# A minibinder against an RpiB/LacA/LacB family sugar-phosphate isomerase

The starting design was a helical minibinder of 64 residues, modelled on the surface of a bacterial sugar-phosphate isomerase of the RpiB/LacA/LacB family.

Target sequence: MKIAVASDHAGFKAKEEIKKYLVSSGYEVRDFGAFSEDSCDYPDFAYPAAEAVSKKEFDRGIFVCGSGNGMNICANKVKGVRSALVYDKEVAKFAYSDTLCRIICFGARFMKLDFMKECIDIWLEAAEPTPRHQKRISKIEEKEL

Starting binder: QPPLTEAEFALLFYLADPENRKKAKGPEGKKLKARYEKIASGTIYTPEFVEDFERRRRAFRAAQ

Predicted starting complex, target first:
Amino acid sequence: MKIAVASDHAGFKAKEEIKKYLVSSGYEVRDFGAFSEDSCDYPDFAYPAAEAVSKKEFDRGIFVCGSGNGMNICANKVKGVRSALVYDKEVAKFAYSDTLCRIICFGARFMKLDFMKECIDIWLEAAEPTPRHQKRISKIEEKEL
Amino acid sequence: QPPLTEAEFALLFYLADPENRKKAKGPEGKKLKARYEKIASGTIYTPEFVEDFERRRRAFRAAQ
Repeated sequence: MKIAVASDHAGFKAKEEIKKYLVSSGYEVRDFGAFSEDSCDYPDFAYPAAEAVSKKEFDRGIFVCGSGNGMNICANKVKGVRSALVYDKEVAKFAYSDTLCRIICFGARFMKLDFMKECIDIWLEAAEPTPRHQKRISKIEEKEL
Repeated sequence: QPPLTEAEFALLFYLADPENRKKAKGPEGKKLKARYEKIASGTIYTPEFVEDFERRRRAFRAAQ
């Protein structure tokens, strides 16, 4: 499984630890940046990473900024992908099993790294959407045409 | 992906440290950082890549 990771400066340290965690777990990871804690603009990293997931170059995306809101908004503007802002472990499960969110977002200023890792595991292990949920997902995709 | 050359490894290792990034100033520092970011963004991080990188890092430190 290939995973895209991205952050702004506020999420940089968390993204670096998530990258290590994913690689140690046997995943292939591409880092879309940021590459330092120097102040930067989250759209510059969110859009390229989300587009790579949309094009199926990567199976999943994990994005981190201060609150998670900015990168989540950017990811949801990209056609063909859905992103969830994950502040709760059950949300991590339903993000994939209900809505096929191939991208999840965290807020590094509000969440601990261990919580993020736990949510990642839950989200990666979640079951595929049922036909009922897939019908709802198709209605979202129709609005992107 | 091809293995990192010795020059690419040295650059990734050096500029992964924030203090070294701060020291990379001016037009030459900007060129160095741009090259670092190109290598970092073009890398697929696998368990094998990380094991090789850490082995080379330990060997580099032992030679100092």

The binder's third helix brought Glu37, Ala40 and Ser41 against the target's Phe35, and the backbone of Ser41 hydrogen-bonded to target Arg30. The following loop ran along a target strand: Ile44 lay against Arg30 and Phe58, Tyr45 against Lys19 and Val29, and Thr46 against Glu28. Tyr45 and Val29 also shared a hydrogen bond between their backbones. From the fourth helix, Pro47 and Val50 met target Val23, and from the second, Arg21 reached target Ser36.

Structures and outcomes alike were computed, so every verdict comes from prediction and none from an assay. Each mutant was built on and compared with the baseline, the best design up to that point.

## 1. Ile44→Tyr

Ile44, in the binder's loop, rested on target Arg30 and Phe58. With tyrosine there, predicted binding was weaker. The mutant could not be placed on the target with confidence, but a long ring ending in a hydroxyl may fit this spot less well than a compact, branched hydrocarbon.

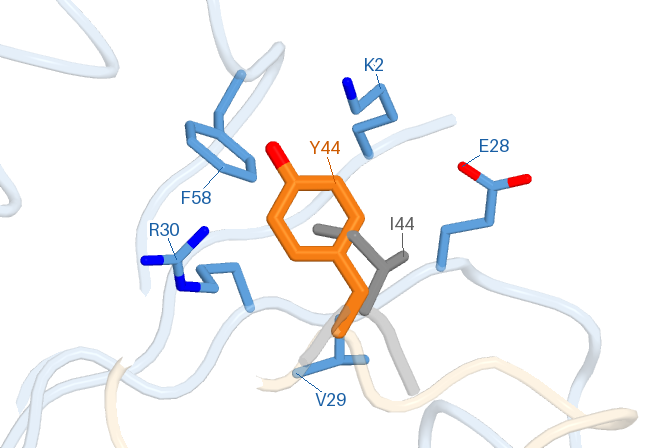
Ile44→Tyr near target Glu28, Val29, Arg30 and Phe58, with the old side chain gray, the new one orange and target residues blue. The close-ups each come from a single predicted structure, whose polar contacts are dashed; the text goes by what most predictions agree on, which may be fewer bonds.

## 2. Pro47→Arg

Pro47 began the fourth helix, touching target Val23 and Gly26. The arginine mutant ranked higher and became the baseline. Arg47 hydrogen-bonded to the backbone of target Ser24, near the end of a helix, where carbonyls are often exposed. That bond may have contributed, though simply exchanging proline for a longer side chain could also explain the gain.

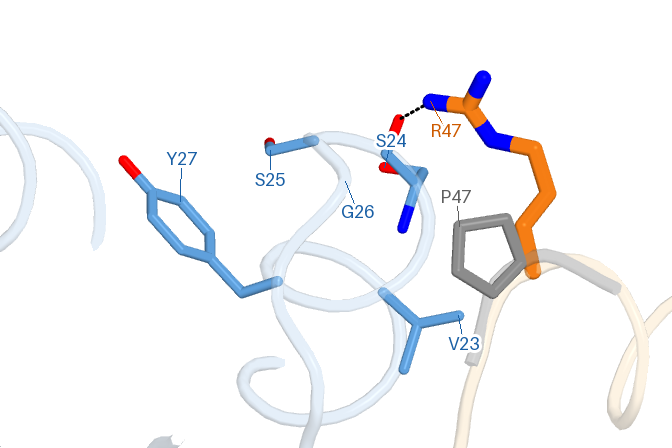
Pro47→Arg beside target residues Val23 to Tyr27.

## 3. Glu37→Arg and Ile44→Ala

Glu37 lay against target Phe35, and Ile44 against Arg30 and Phe58. Changing both was expected to hurt badly. No reliable binding mode emerged. Reversing a charge and removing most of a hydrophobic side chain were both plausible causes, and this mutant could not separate them.

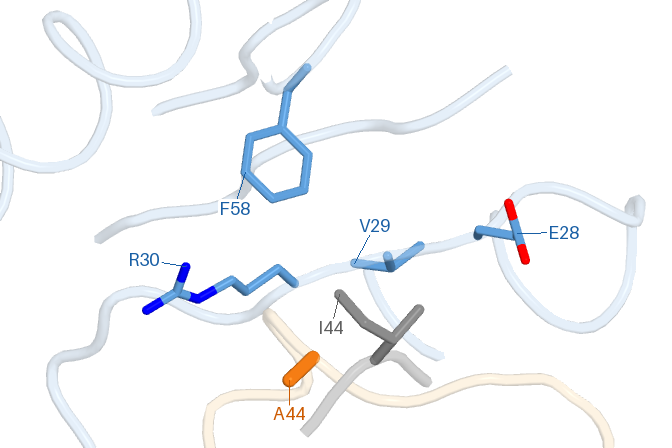
Ile44→Ala, overlaid on the baseline's pose, with target Glu28, Val29, Arg30 and Phe58.

## 4. Tyr45→Trp

In the baseline, the loop's Tyr45 touched target Lys19, Val29 and Asp31. Tryptophan was predicted to be harmless, though no better, and was not adopted. It lost the Asp31 contact but kept the other two, along with the backbone bond to Val29. Either ring could apparently cover the valine and the hydrocarbon stem of the lysine.

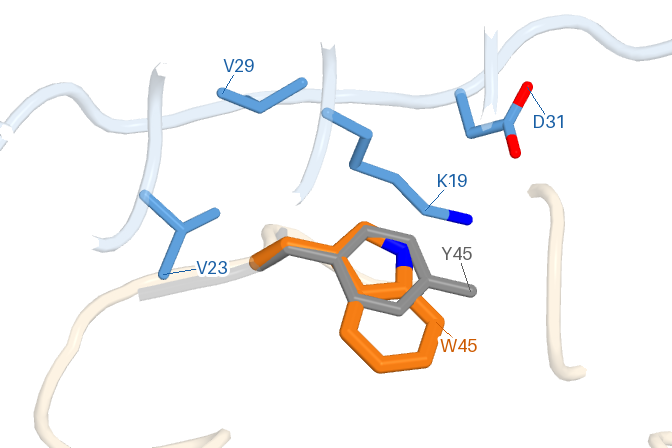
Tyr45→Trp among target Lys19, Val23, Val29 and Asp31.

## 5. Ser41→Trp

Ser41, late in the third helix, sat against target Phe35 while its backbone bonded to Arg30. The tryptophan mutant ranked lower. Its position on the target was uncertain, but so large a ring may have been hard to accommodate where the helix approached closely.

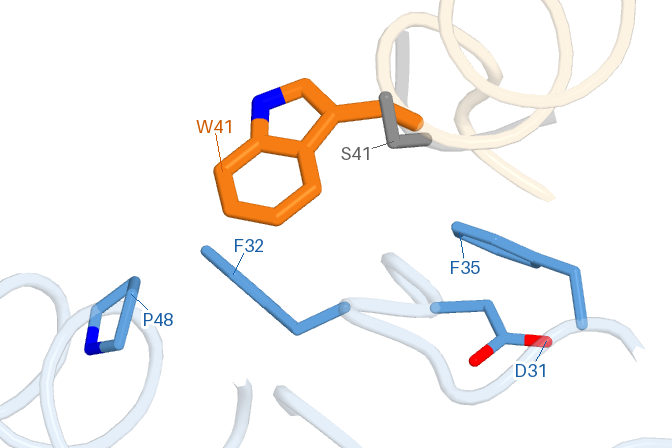
Ser41→Trp with target Asp31, Phe32, Phe35 and Pro48.

## 6. Tyr45→Phe and Arg47→Glu

Tyr45 covered target Lys19, Val29 and Asp31, while Arg47 bonded to the Ser24 backbone. The pair of changes was predicted to be harmful. The model gave no dependable arrangement. Phenylalanine lacks tyrosine's hydroxyl, and glutamate cannot donate a hydrogen bond to a carbonyl, so either change might have been responsible.

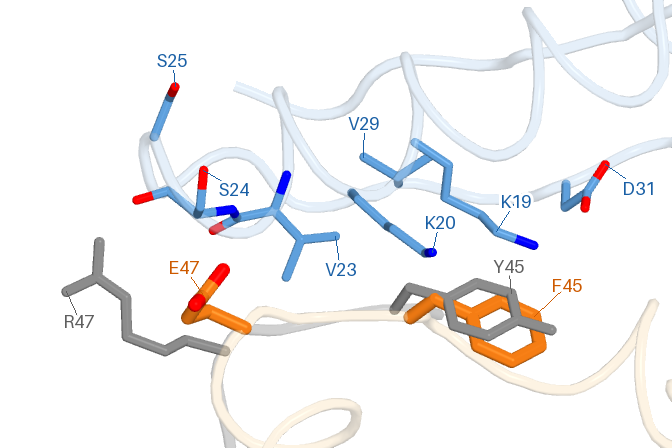
Tyr45→Phe and Arg47→Glu, overlaid on the baseline's pose, near target Lys19, Val23, Ser24, Val29 and Asp31.

## 7. Val50→Leu

Val50, in the fourth helix, made a hydrophobic contact with target Val23. Leucine left predicted binding about the same, and valine stayed. Leu50 met the same residue, suggesting that the site had room for an extra carbon but little more to offer it.

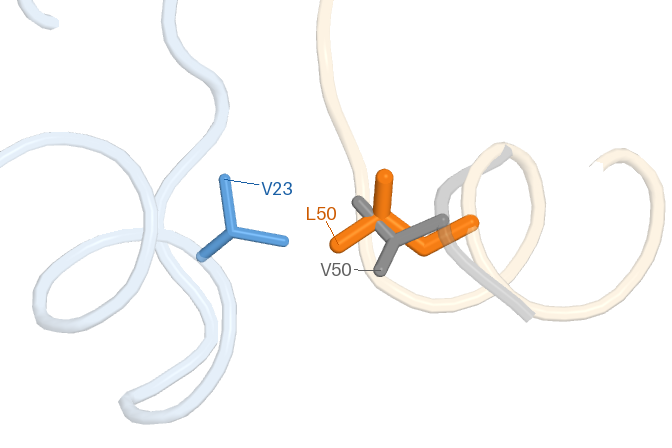
Val50→Leu against target Val23.

## 8. Tyr45→Glu

This change replaced the ring lying over target Lys19, Val29 and Asp31 with a carboxylate. Predicted binding was much weaker. The mutant had no well-defined placement. Although glutamate could in principle pair with Lys19, it probably covered Val29 poorly and brought like charge close to Asp31.

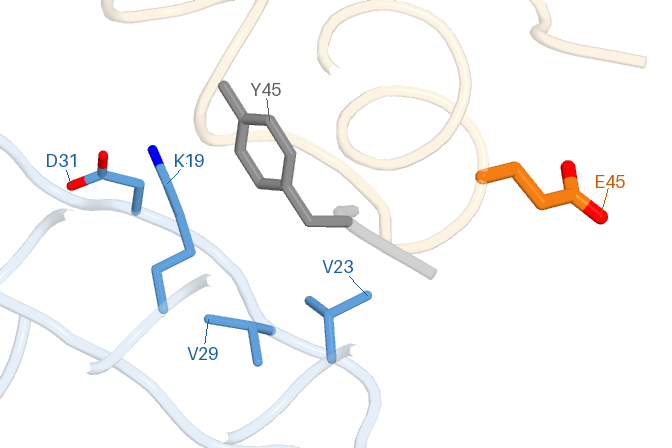
Tyr45→Glu, overlaid on the baseline's pose, with target Lys19, Val23, Val29 and Asp31.

## 9. Thr43→Ile

Thr43, in the binder's loop, only grazed target Val29, Arg30 and Asp31. Isoleucine was expected to help greatly, and this mutant became the baseline. Residue 43 now hydrogen-bonded to Arg30 through its backbone. Since the side chain gained no packing against the target, the benefit may have been indirect, with isoleucine settling the loop into a shape that suited the target's strand.

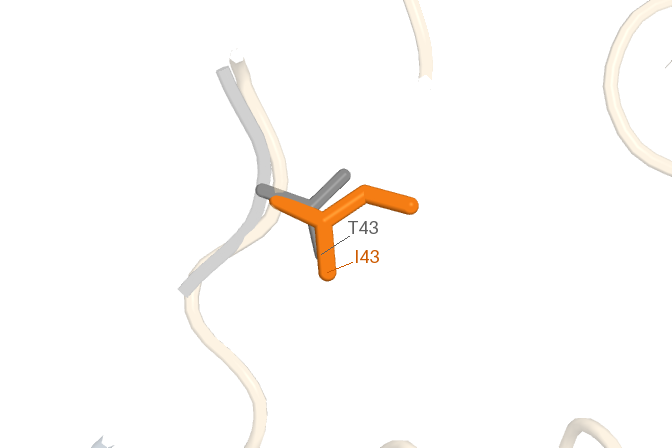
Thr43→Ile, with no target residue close enough to be drawn.

## 10. Arg21→Gln

In this baseline, Arg21 of the second helix touched target Ser36 and formed a salt bridge with Asp38. The glutamine mutant ranked about level, so arginine remained. Gln21 lost the salt bridge and merely brushed Phe35 and Ser36. An ion pair at the edge of an interface competes with water, which may explain why this one seemed dispensable.

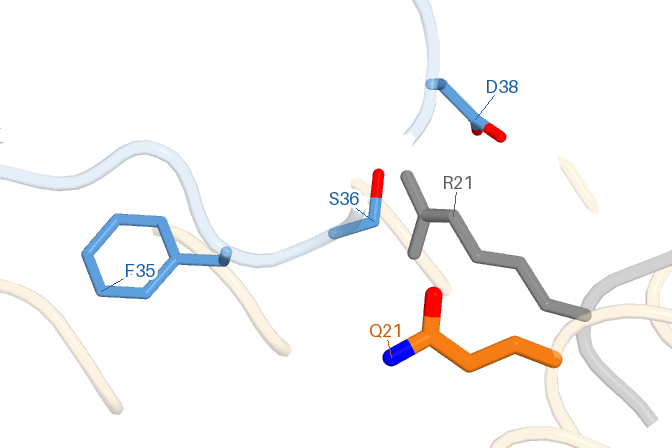
Arg21→Gln near target Phe35, Ser36 and Asp38.

## 11. Ile44→Asp and Arg47→Ser

Ile44 leaned on target Arg30, and Arg47 reached the Ser24 backbone. Together, the changes were predicted to be very harmful. The complex could not be modelled confidently. Any attraction between aspartate and Arg30 was evidently not enough; lost hydrophobic surface at 44, shorter reach at 47, or both may have been the cause.

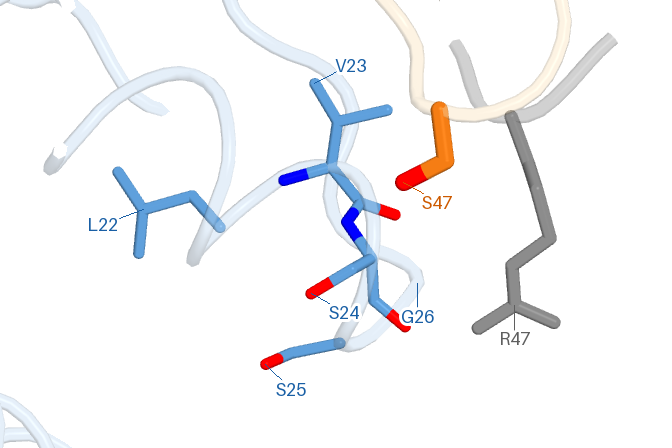
Arg47→Ser, overlaid on the baseline's pose, beside target residues Leu22 to Gly26.

## 12. Glu37→Lys

Glu37 lay on target Phe35 from the third helix. With lysine in its place, the design ranked lower. Lys37 still touched Phe35, so the contacts did not explain the loss. Arginine here had also been part of a lower-ranking mutant, which hinted that positive charge was unwelcome.

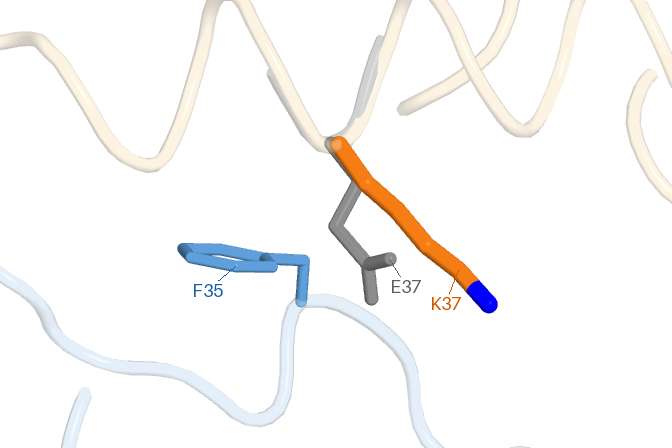
Glu37→Lys against target Phe35.

## 13. Gly42→Lys

Gly42 ended the third helix and made only glancing contact with target Arg30. Lysine was expected neither to help nor to hurt, and the baseline stood. The new side chain found no lasting partner on the target and probably pointed into solvent.

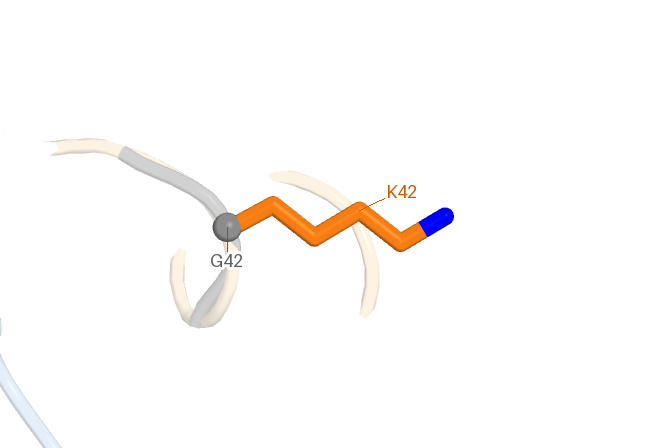
Gly42→Lys, with no target residue near enough to appear.

## 14. Arg47→Tyr

Arg47 held its hydrogen bond to the backbone of target Ser24. Predicted binding was essentially unchanged with tyrosine, and arginine was kept. Tyr47 lacked that bond and only skimmed Val23. The bond therefore seemed inessential, and the earlier gain may have owed more to replacing proline with a large side chain.

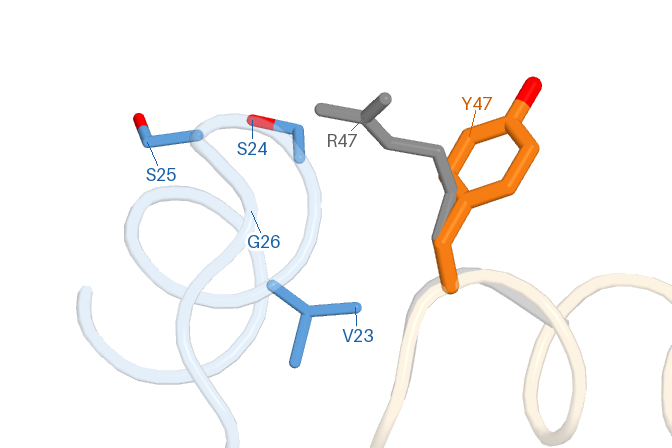
Arg47→Tyr beside target Val23, Ser24, Ser25 and Gly26.

## 15. Ala40→Val and Ser41→Phe

Both small residues of the third helix rested on target Phe35. Enlarging them together was expected to hurt. Val40 still met Phe35, while Phe41 touched Arg30, Phe32 and Phe35 and bonded to Arg30 through its backbone. More contact thus did not mean a higher rank. Crowding at 41 would agree with the tryptophan result, but valine, a poorer helix former than alanine, could also have contributed.

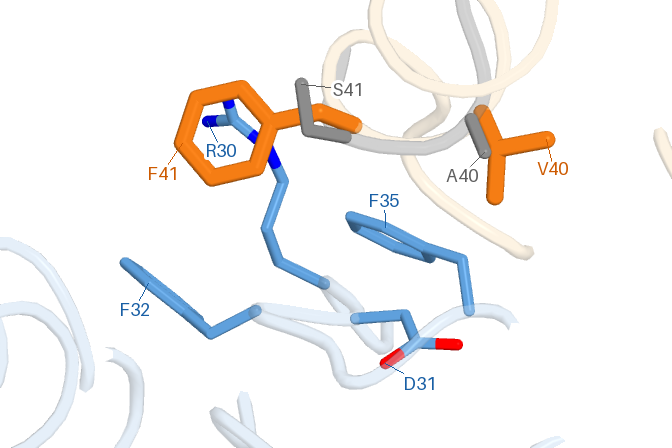
Ala40→Val and Ser41→Phe with target Arg30, Asp31, Phe32 and Phe35.

## 16. Ala10→Arg and Ala16→Glu

Neither alanine, both in the binder's first helix, had a persistent contact with the target. The double change was predicted to be helpful, and it entered the baseline. The new residues also stayed clear of the target, leaving the gain unexplained by contacts. An effect on the binder's own fold was possible, but neither change could be credited alone.

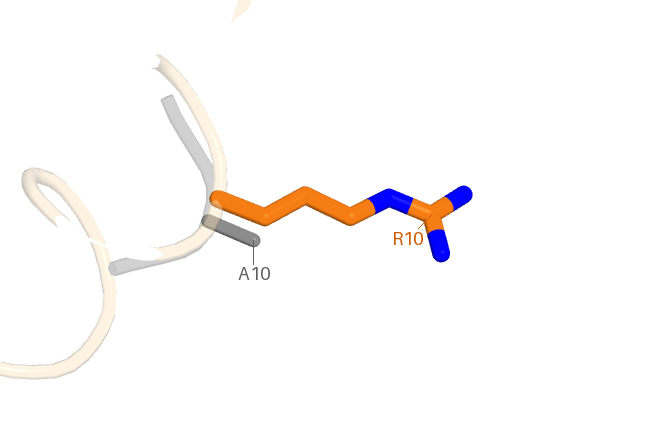
Ala10→Arg, with no target residue within drawing distance.

## 17. Pro2→Arg and Gly42→Lys

Pro2, near the binder's amino terminus, and Gly42 had no stable target contacts in this baseline. The mutant ranked about the same and was not carried forward. Neither new side chain engaged the target, consistent with both positions lying outside the working interface.

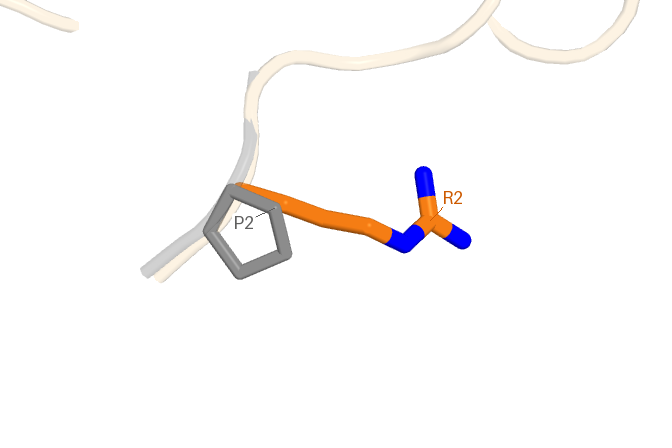
Pro2→Arg, with no target residue close enough to show.

## The resulting design

The best design was mutant 16, which carried Ala10→Arg, Ala16→Glu, Thr43→Ile and Pro47→Arg. It ranked far above the start, and its interface was predicted with confidence.

Final binder: QPPLTEAEFRLLFYLEDPENRKKAKGPEGKKLKARYEKIASGIIYTREFVEDFERRRRAFRAAQ

The original footprint largely persisted. Binder Tyr36 now also lay on target Phe35, and Arg47 touched Val23 while bonding to the Ser24 backbone. The backbone bond to Arg30 came from Ser41, and Ile43 was not among the main contacts, in keeping with an indirect role.

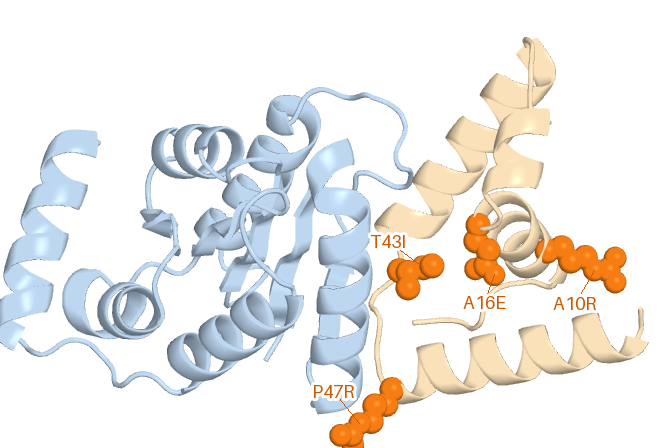
The final complex, with the target pale blue, the binder pale orange and the side chains that differ from the start as orange spheres.

## What this target wants from a binder

The predictions favored a loop laid along the target's strand from Glu28 to Arg30, with a backbone hydrogen bond to Val29. Binder position 45 suited tyrosine or tryptophan over target Lys19 and Val29, and strongly disfavored glutamate. Position 44 did best as isoleucine against Arg30 and Phe58: tyrosine ranked lower, as did alanine and aspartate, though those two were tried only alongside other changes. Isoleucine in place of threonine at 43 gave the one large predicted gain.

Against target Phe35, the predictions favored glutamate at binder position 37 and the small Ala40 and Ser41, and argued against positive charge at 37 or an aromatic ring at 41. Near target Val23, arginine or tyrosine served at 47, and valine or leucine at 50. The salt bridge from binder Arg21 appeared optional, and position 42 tolerated lysine. Arg10 and Glu16 were favored as a pair, away from the interface. Above all, the predictions favored preserving the loop's hydrophobic side chains and avoiding extra bulk where the third helix met Phe35.